Target, N-acetylglutamate synthase from Cupriavidus (possibly one domain of it): MIRTLKIRAAGPADVQAISKVLHKCGLPSGGVEPSVRLYHVAVLGDNVIGCACGEQFDETVVVHTVAVLQDYRDQQVATHLVGALLMRARANGCTKATLLTAEHPSFFARYGFTLTSVDVIPKQVKLTRKFQRRFGARTHCMCRRLD
Starting binder, an 81-residue minibinder: MIMSRKELEDALAGIADSFARYRKEAARKSPEERRRLAREFVRSYEARLEALRSRRLRPENRELLEEFAANMDEAMRNAGI

Structure prediction before any mutation:
């Protein structure tokens, strides 16, 4: 019987649980594909209560999402999820992590991210509809070294 | 000669960078300066897009170009330009 918080890499069996967490957090919940992107889950007992999503482009990982169910916030779950995601990315050869955030630069600053220019964002991300719709004056690019 | 995928992606990323820089700079300017910056960006974008459209491209890369253009046009409309 699992009685403590466990952070682990997610696989295909976790897709519905991740989608449920995202939905409960008011985030887009379709398109969860652990075969395409890096997912980690926070599990308490048999329940997934948080997730983190990243995508690797060459030596850069882009952090797309960190989501934790409201009842479990302020318990360092997000810290552990981000840490696990970045450790996996570094093990895969990434030397840098990047992200875009609209409202939470201080949150990511706690994990060693610093404000930077759009130049650090992988070009594949810049080509997407999501990037073109999101990027603006209130959007911050942040970067952290992993080497 | 046929434009490579890499050359196309680099050119499109350059356009995306220009739009991103425009949006950040415009937010700190007066309405008149914002309109001037918008006209400058739009003029540059239209020229770059026309140059890319005139290149020889494999079909899958022409699809990428036109998808990018459609997405950029939508983003520009949402930004009021």

No laboratory binding data stand behind this text: every structure and every outcome below is computed.

The site on the target has two characters. One helix carries V118, D119, K123, K126, L127 and R129, and runs on to F131, Q132 and R133, so it is rich in positive charge with greasy residues between. Beside it lie a loop (F135, G136, A137, T139) and strand residues L100, H140 and C141. The binder is helical, and its first and third helices supply the positions discussed here. Each mutant is compared with the working design, meaning the best version so far.

## Mutant 1: N78E

The N78E mutant shows better predicted binding than the starting design. Position 78 lies near the end of the binder's third helix. The starting design had no reliable modelled pose, so what N78 did there is unknown. In the mutant, E78 formed a salt bridge with the target's R133. A negative side chain facing a positive one probably helped. N78E entered the working design.

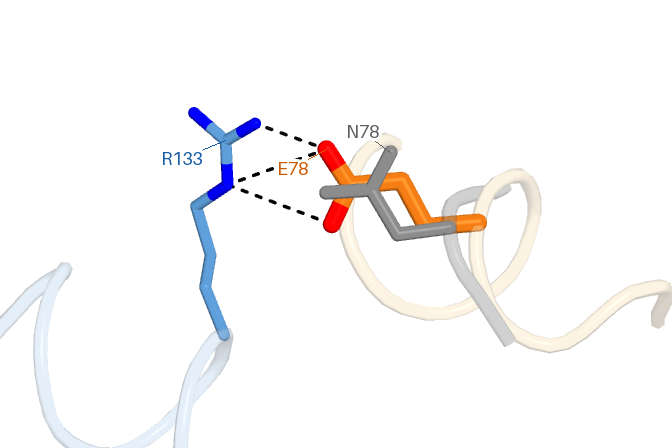
Close-up of N78E near the target's R133, with the old side chain in gray, the new one in orange and the target in blue. Dashes in these pictures mark polar contacts in a single prediction; the text counts only contacts that most of the models share.

## Mutant 2: A16L

With A16L in place, the binder appears to underperform the working design by a wide margin, as predicted. A16 sits midway along the first helix, where its small side chain rested against K126 and F131 of the target. The leucine version gave no dependable pose, so its contacts cannot be read. Leucine is much larger than alanine, and there may be too little room for it. A16 stayed.

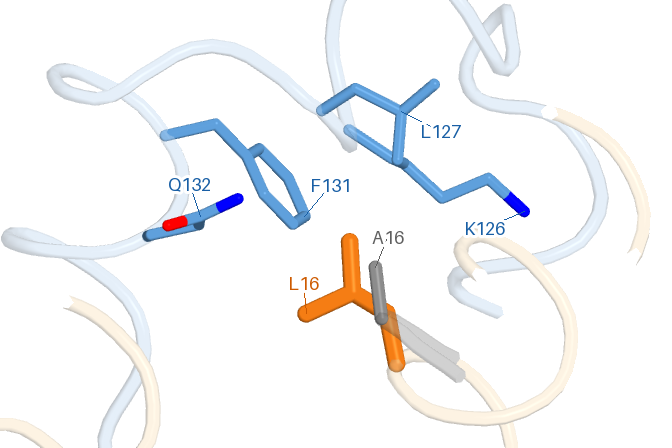
Close-up of A16L, with K126, L127, F131 and Q132 of the target.

## Mutant 3: E78Q

E78Q against the working design, in predicted binding: advantage to the working design. This substitution returned to the position changed in the first mutant. E78 had bridged to the target's R133; for Q78 no trustworthy pose emerged. Glutamine is close to glutamate in size but carries no charge, so it cannot form that salt bridge, which may account for the loss. E78 was kept.

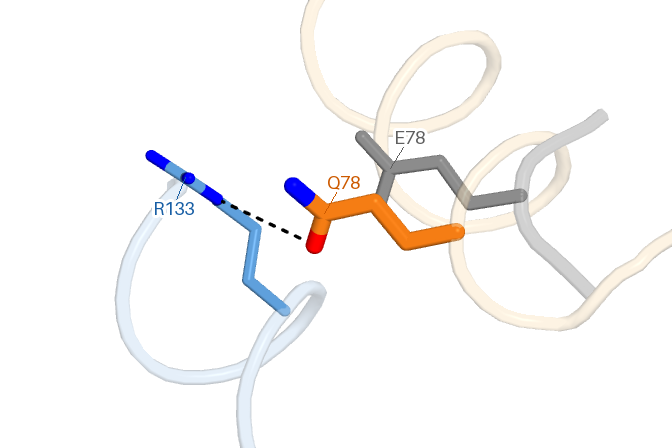
Close-up of E78Q, with R133 of the target.

## Mutant 4: E9I

The E9I mutant shows better predicted binding. E9, early in the first helix, lay against K123 and L127 of the target and also formed a salt bridge with K123. I9 gave up the salt bridge but kept contact with both residues. The likely reason is that a greasy side chain suits L127 and the carbon chain of K123 better than a charged one does. I9 was carried forward.

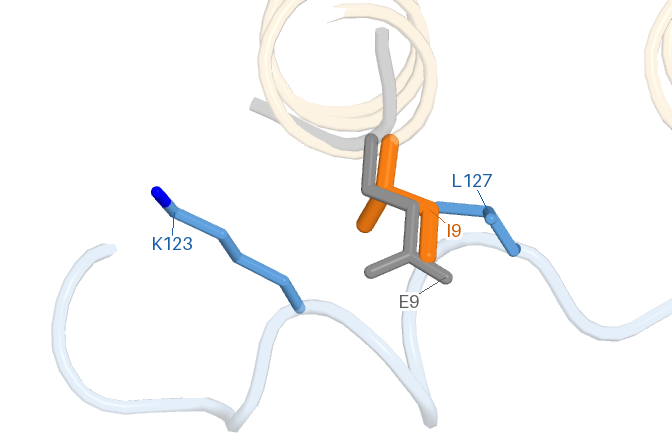
Close-up of E9I, with K123 and L127 of the target.

## Mutant 5: D17S

With D17S in place, the binder appears to outbind the working design, again by prediction. D17, in the middle of the first helix, had a mixed position: it made a salt bridge with the target's K126 but sat close to D119, which is also negative. S17 kept a hydrogen bond to K126. Removing the repulsion from D119 may have been worth more than the lost salt bridge. S17 joined the working design.

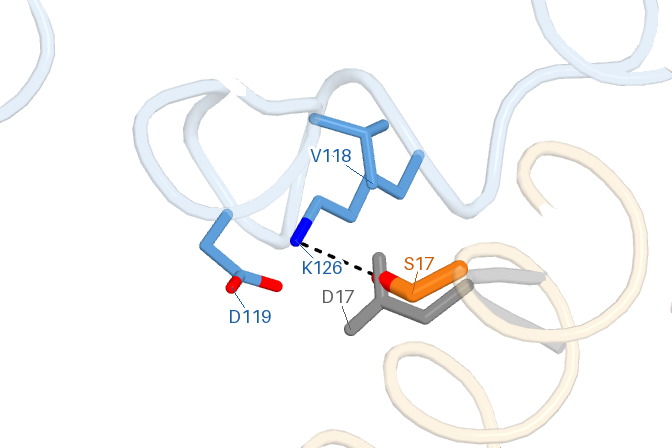
Close-up of D17S, with V118, D119 and K126 of the target.

## Mutant 6: L12M

L12M against the working design, in predicted binding: advantage to the working design. L12 sits one turn before A16 on the first helix, against the target's L127, and M12 touched the same residue. The change at position 12 itself therefore explains little. Elsewhere, the binder's A20 lost V118, R23 lost G136 and N71 lost R129. Those losses fit a weaker prediction, but why this substitution should cause them is unclear. L12 stayed.

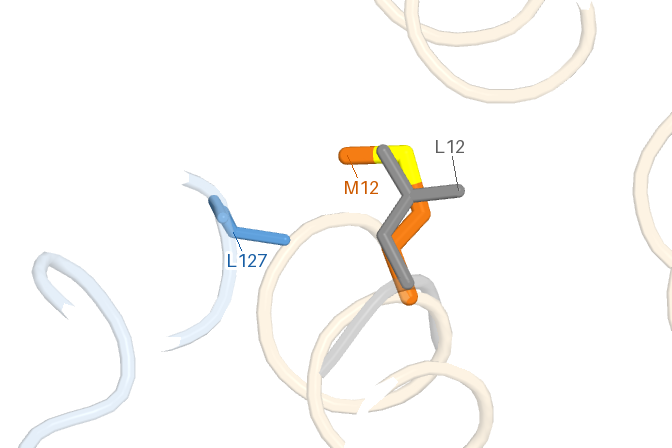
Close-up of L12M, with L127 of the target.

## Mutant 7: A20T

The A20T mutant shows much poorer predicted binding. A20, one turn beyond A16, nestled against V118, F131 and F135 of the target. T20 held on to V118 only, and the binder's R23 also lost its contact with G136. Threonine brings a polar hydroxyl group to a greasy, aromatic pocket, which is a plausible reason for the drop. A20 was retained.

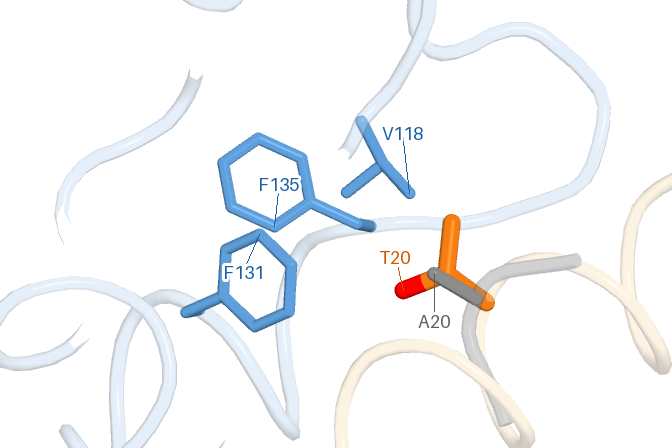
Close-up of A20T, with V118, F131 and F135 of the target.

## Mutant 8: A16N

With A16N in place, the binder appears to fall far behind the working design, according to the prediction. This was a second substitution at the spot where A16 meets K126 and F131. Asparagine, like leucine before it, left no pose that could be relied on. The two differ in polarity, but both are larger than alanine, so size is the simpler suspect. A16 remained.

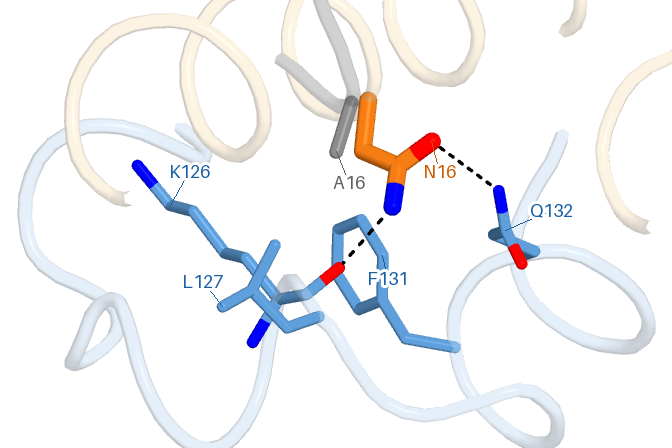
Close-up of A16N, with K126, L127, F131 and Q132 of the target.

## Mutant 9: F68S

F68S against the working design, in predicted binding: a large advantage to the working design. F68 belongs to the third helix, where its ring lay over the target's Q132. With serine there, the pose could no longer be trusted. Serine is small and offers far less surface than phenylalanine, which probably matters here. F68 was kept.

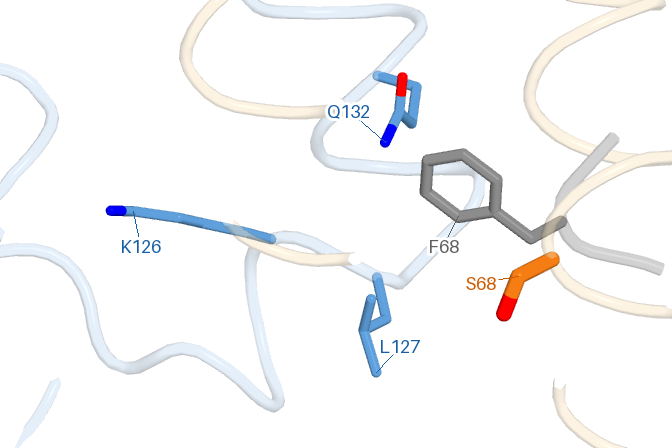
Close-up of F68S, with K126, L127 and Q132 of the target.

## Mutant 10: A20M

The A20M mutant shows poorer predicted binding, although its new side chain reached more of the target. A20 had touched V118, F131 and F135. M20 touched V118 and F131, added L100, T139 and C141, and lost F135. Meanwhile the neighboring K24 lost its contact with F135 and its hydrogen bond to the backbone of A137. Those losses may have outweighed the gains. A20 stayed in the working design.

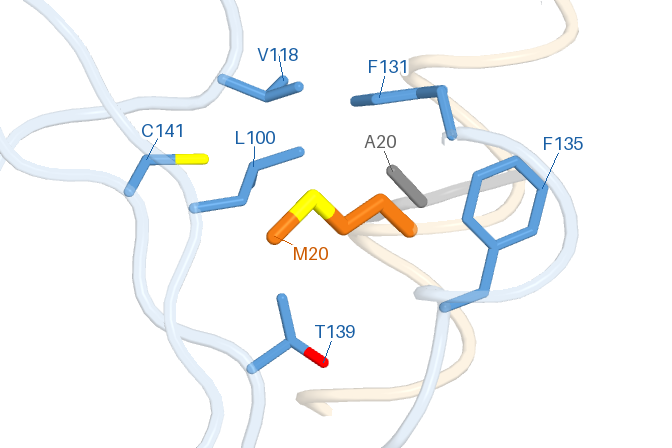
Close-up of A20M, with L100, V118, F131, F135, T139 and C141 of the target.

## Mutant 11: S17H/A27G/N71V

With S17H/A27G/N71V in place, the binder appears to underperform the working design badly, by prediction. Before the change, S17 hydrogen bonded to K126 of the target, A27, near the end of the first helix, sat against A137, and N71, on the third helix, sat against R129. None of the three replacements had a reliable pose. Histidine's bulk at position 17 is one possible problem, but the three substitutions came together and the blame cannot be divided. All three were dropped.

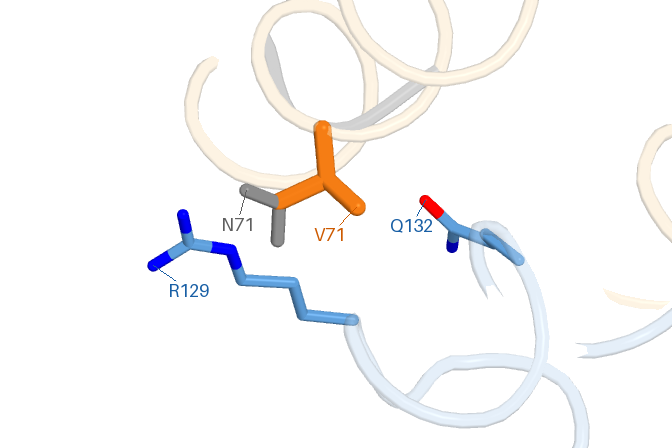
Close-up of N71V, laid onto the earlier design's pose, with R129 and Q132 of the target.

## Mutant 12: A75G

A75G against the working design, in predicted binding: advantage to the mutant. A75, on the third helix, rested against Q132 and R133 of the target. G75, with no side chain to speak of, only grazed them, and the binder's R23 lost its contact with G136. On contacts alone this should not have helped, and they do not explain the result. G75 was carried forward all the same.

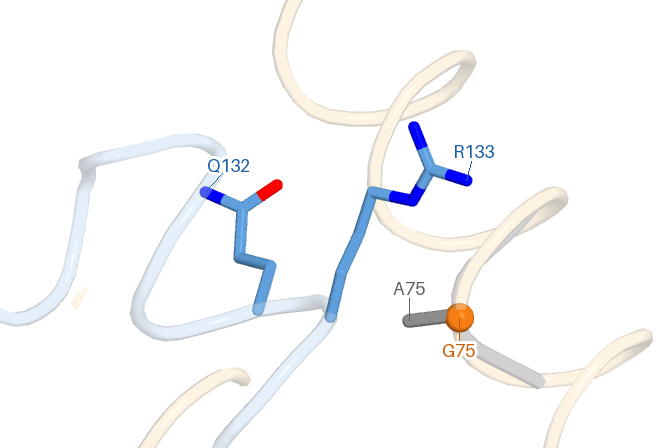
Close-up of A75G, with Q132 and R133 of the target.

## Mutant 13: R23F/K24L/F68N

The R23F/K24L/F68N mutant shows poorer predicted binding. R23 and K24, late in the first helix, had hydrogen bonded to the target's loop backbone, R23 at Q132 and F135, K24 at A137 and T139, and both had lain against F135. F23 kept only the contact with F135, and L24 had no lasting contact. N68 still touched Q132 and added a hydrogen bond to it. The binder's F19 gained F135 and N71 a hydrogen bond to Q132, while A20 lost F131 and F135. Phenylalanine and leucine side chains cannot hydrogen bond to backbone, a likely part of the loss, though the three effects cannot be separated. None was kept.

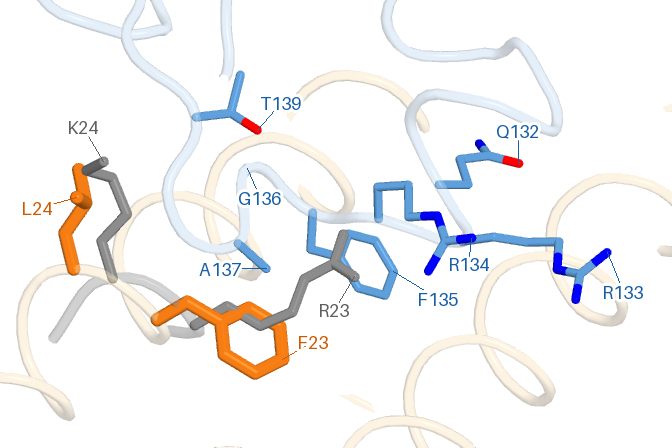
Close-up of R23F and K24L, with Q132, R133, R134, F135, G136, A137 and T139 of the target.

## Mutant 14: M1G/A20F/R23K

With M1G/A20F/R23K in place, the binder appears to outbind the working design, as modelled. Residue 1, in a loop, had no lasting contact before or after. F20 kept A20's contacts with V118, F131 and F135 and added L100, T139 and C141. K23 kept the hydrogen bond to the backbone of F135 and touched G136, but lost R23's bond to Q132. Nearby, the binder's R21 gained V118, and K24 exchanged F135 for A137. An aromatic ring among F131 and F135 is a natural fit, though no mutant tested A20F alone. All three substitutions were carried forward.

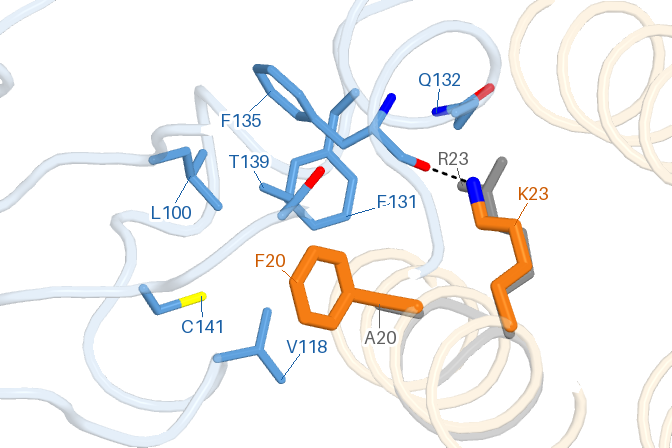
Close-up of A20F and R23K, with L100, V118, F131, Q132, F135, T139 and C141 of the target.

## Mutant 15: A27L

A27L against the working design, in predicted binding: a tie. By this stage A27 made only light contact with the target's A137. L27 pressed against it more fully, as a larger greasy side chain can, yet the prediction did not move. That contact may simply count for little. A27 stayed.

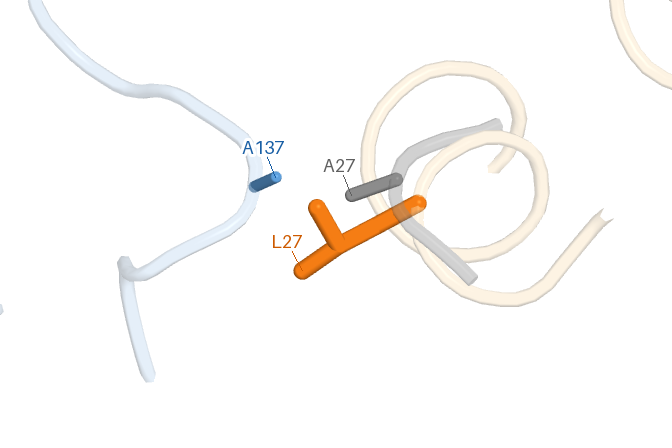
Close-up of A27L, with A137 of the target.

## Mutant 16: A16L

The A16L mutant shows much poorer predicted binding. The same substitution had been tried earlier, before positions 1, 9, 17, 20, 23 and 75 changed. A16 still sat against K126 and F131 of the target, and L16 again gave no dependable pose. The repeat fits the earlier suspicion that space is tight here, whatever surrounds it. A16 was kept.

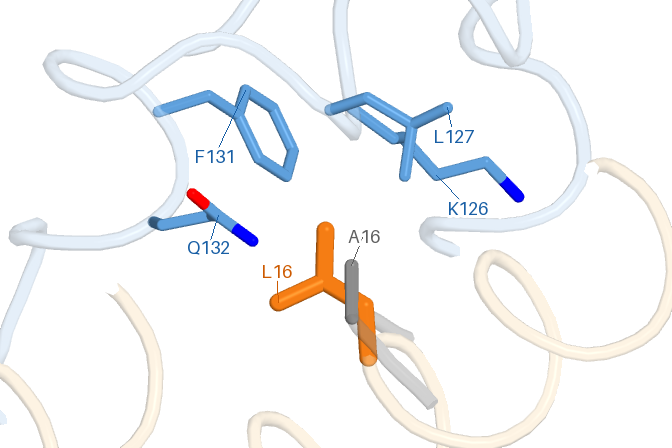
Close-up of A16L in the later background, with K126, L127, F131 and Q132 of the target.

## Mutant 17: E78F

With E78F in place, the binder appears to match the working design in predicted binding. E78's salt bridge with R133 of the target gave way to contact between the F78 ring and the same arginine. K23 gained a hydrogen bond to the backbone of Q132, and E74 a salt bridge with R129. Against that, A13 lost K126, L64 lost L127 and F68 lost Q132. These gains and losses may roughly cancel. E78 stayed.

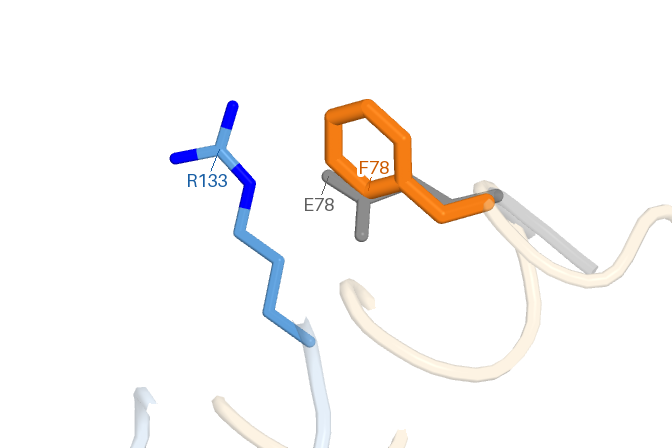
Close-up of E78F, with R133 of the target.

## The final design

The best design overall was therefore the one reached with M1G/A20F/R23K, which also carries E9I, D17S, A75G and N78E. It is predicted to bind far better than the starting design.

Final design: GIMSRKELIDALAGIASSFFRYKKEAARKSPEERRRLAREFVRSYEARLEALRSRRLRPENRELLEEFAANMDEGMREAGI

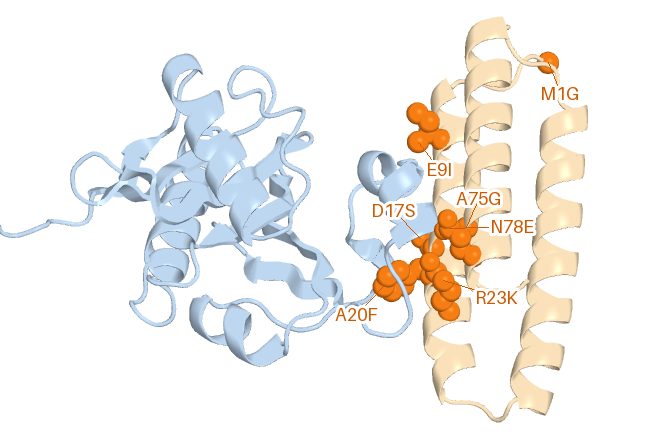
The whole final complex, with the target in pale blue, the binder in pale orange and the side chains that differ from the start as orange spheres.

## What this target wants from a binder

The predictions favor a first helix that lies along the target's 118–131 stretch with greasy side chains at its core. Position 9 did better with isoleucine than glutamate, and position 12 better with leucine than methionine, both near L127. Position 16 should stay alanine, since leucine failed twice and asparagine once. Position 20 faces V118, F131 and F135: threonine and methionine both lost ground there, while phenylalanine succeeded, though only alongside two other substitutions.

Charge needs more care. Near K126 and D119, the small, neutral serine at position 17 was preferred to aspartate. At position 78, glutamate and phenylalanine came out level against R133, while glutamine did worse, so the place seems to want either a negative charge or a ring. The final model also has salt bridges from D10 to K123, R21 to D119 and E74 to R133, but no mutant tested them.

At the loop, long basic side chains at positions 23 and 24 can hydrogen bond to the backbone from F135 to T139. Replacing both with greasy residues accompanied a loss, in a mutant that also changed F68. On the third helix, phenylalanine at 68 was strongly preferred to serine, yet its contact with Q132 disappeared in E78F at no predicted cost, so that contact alone may not be the reason. Glycine at 75 was favored for reasons the contacts do not show.

The things to avoid, then, are bulk at position 16, polar threonine at position 20, and a negative charge beside D119.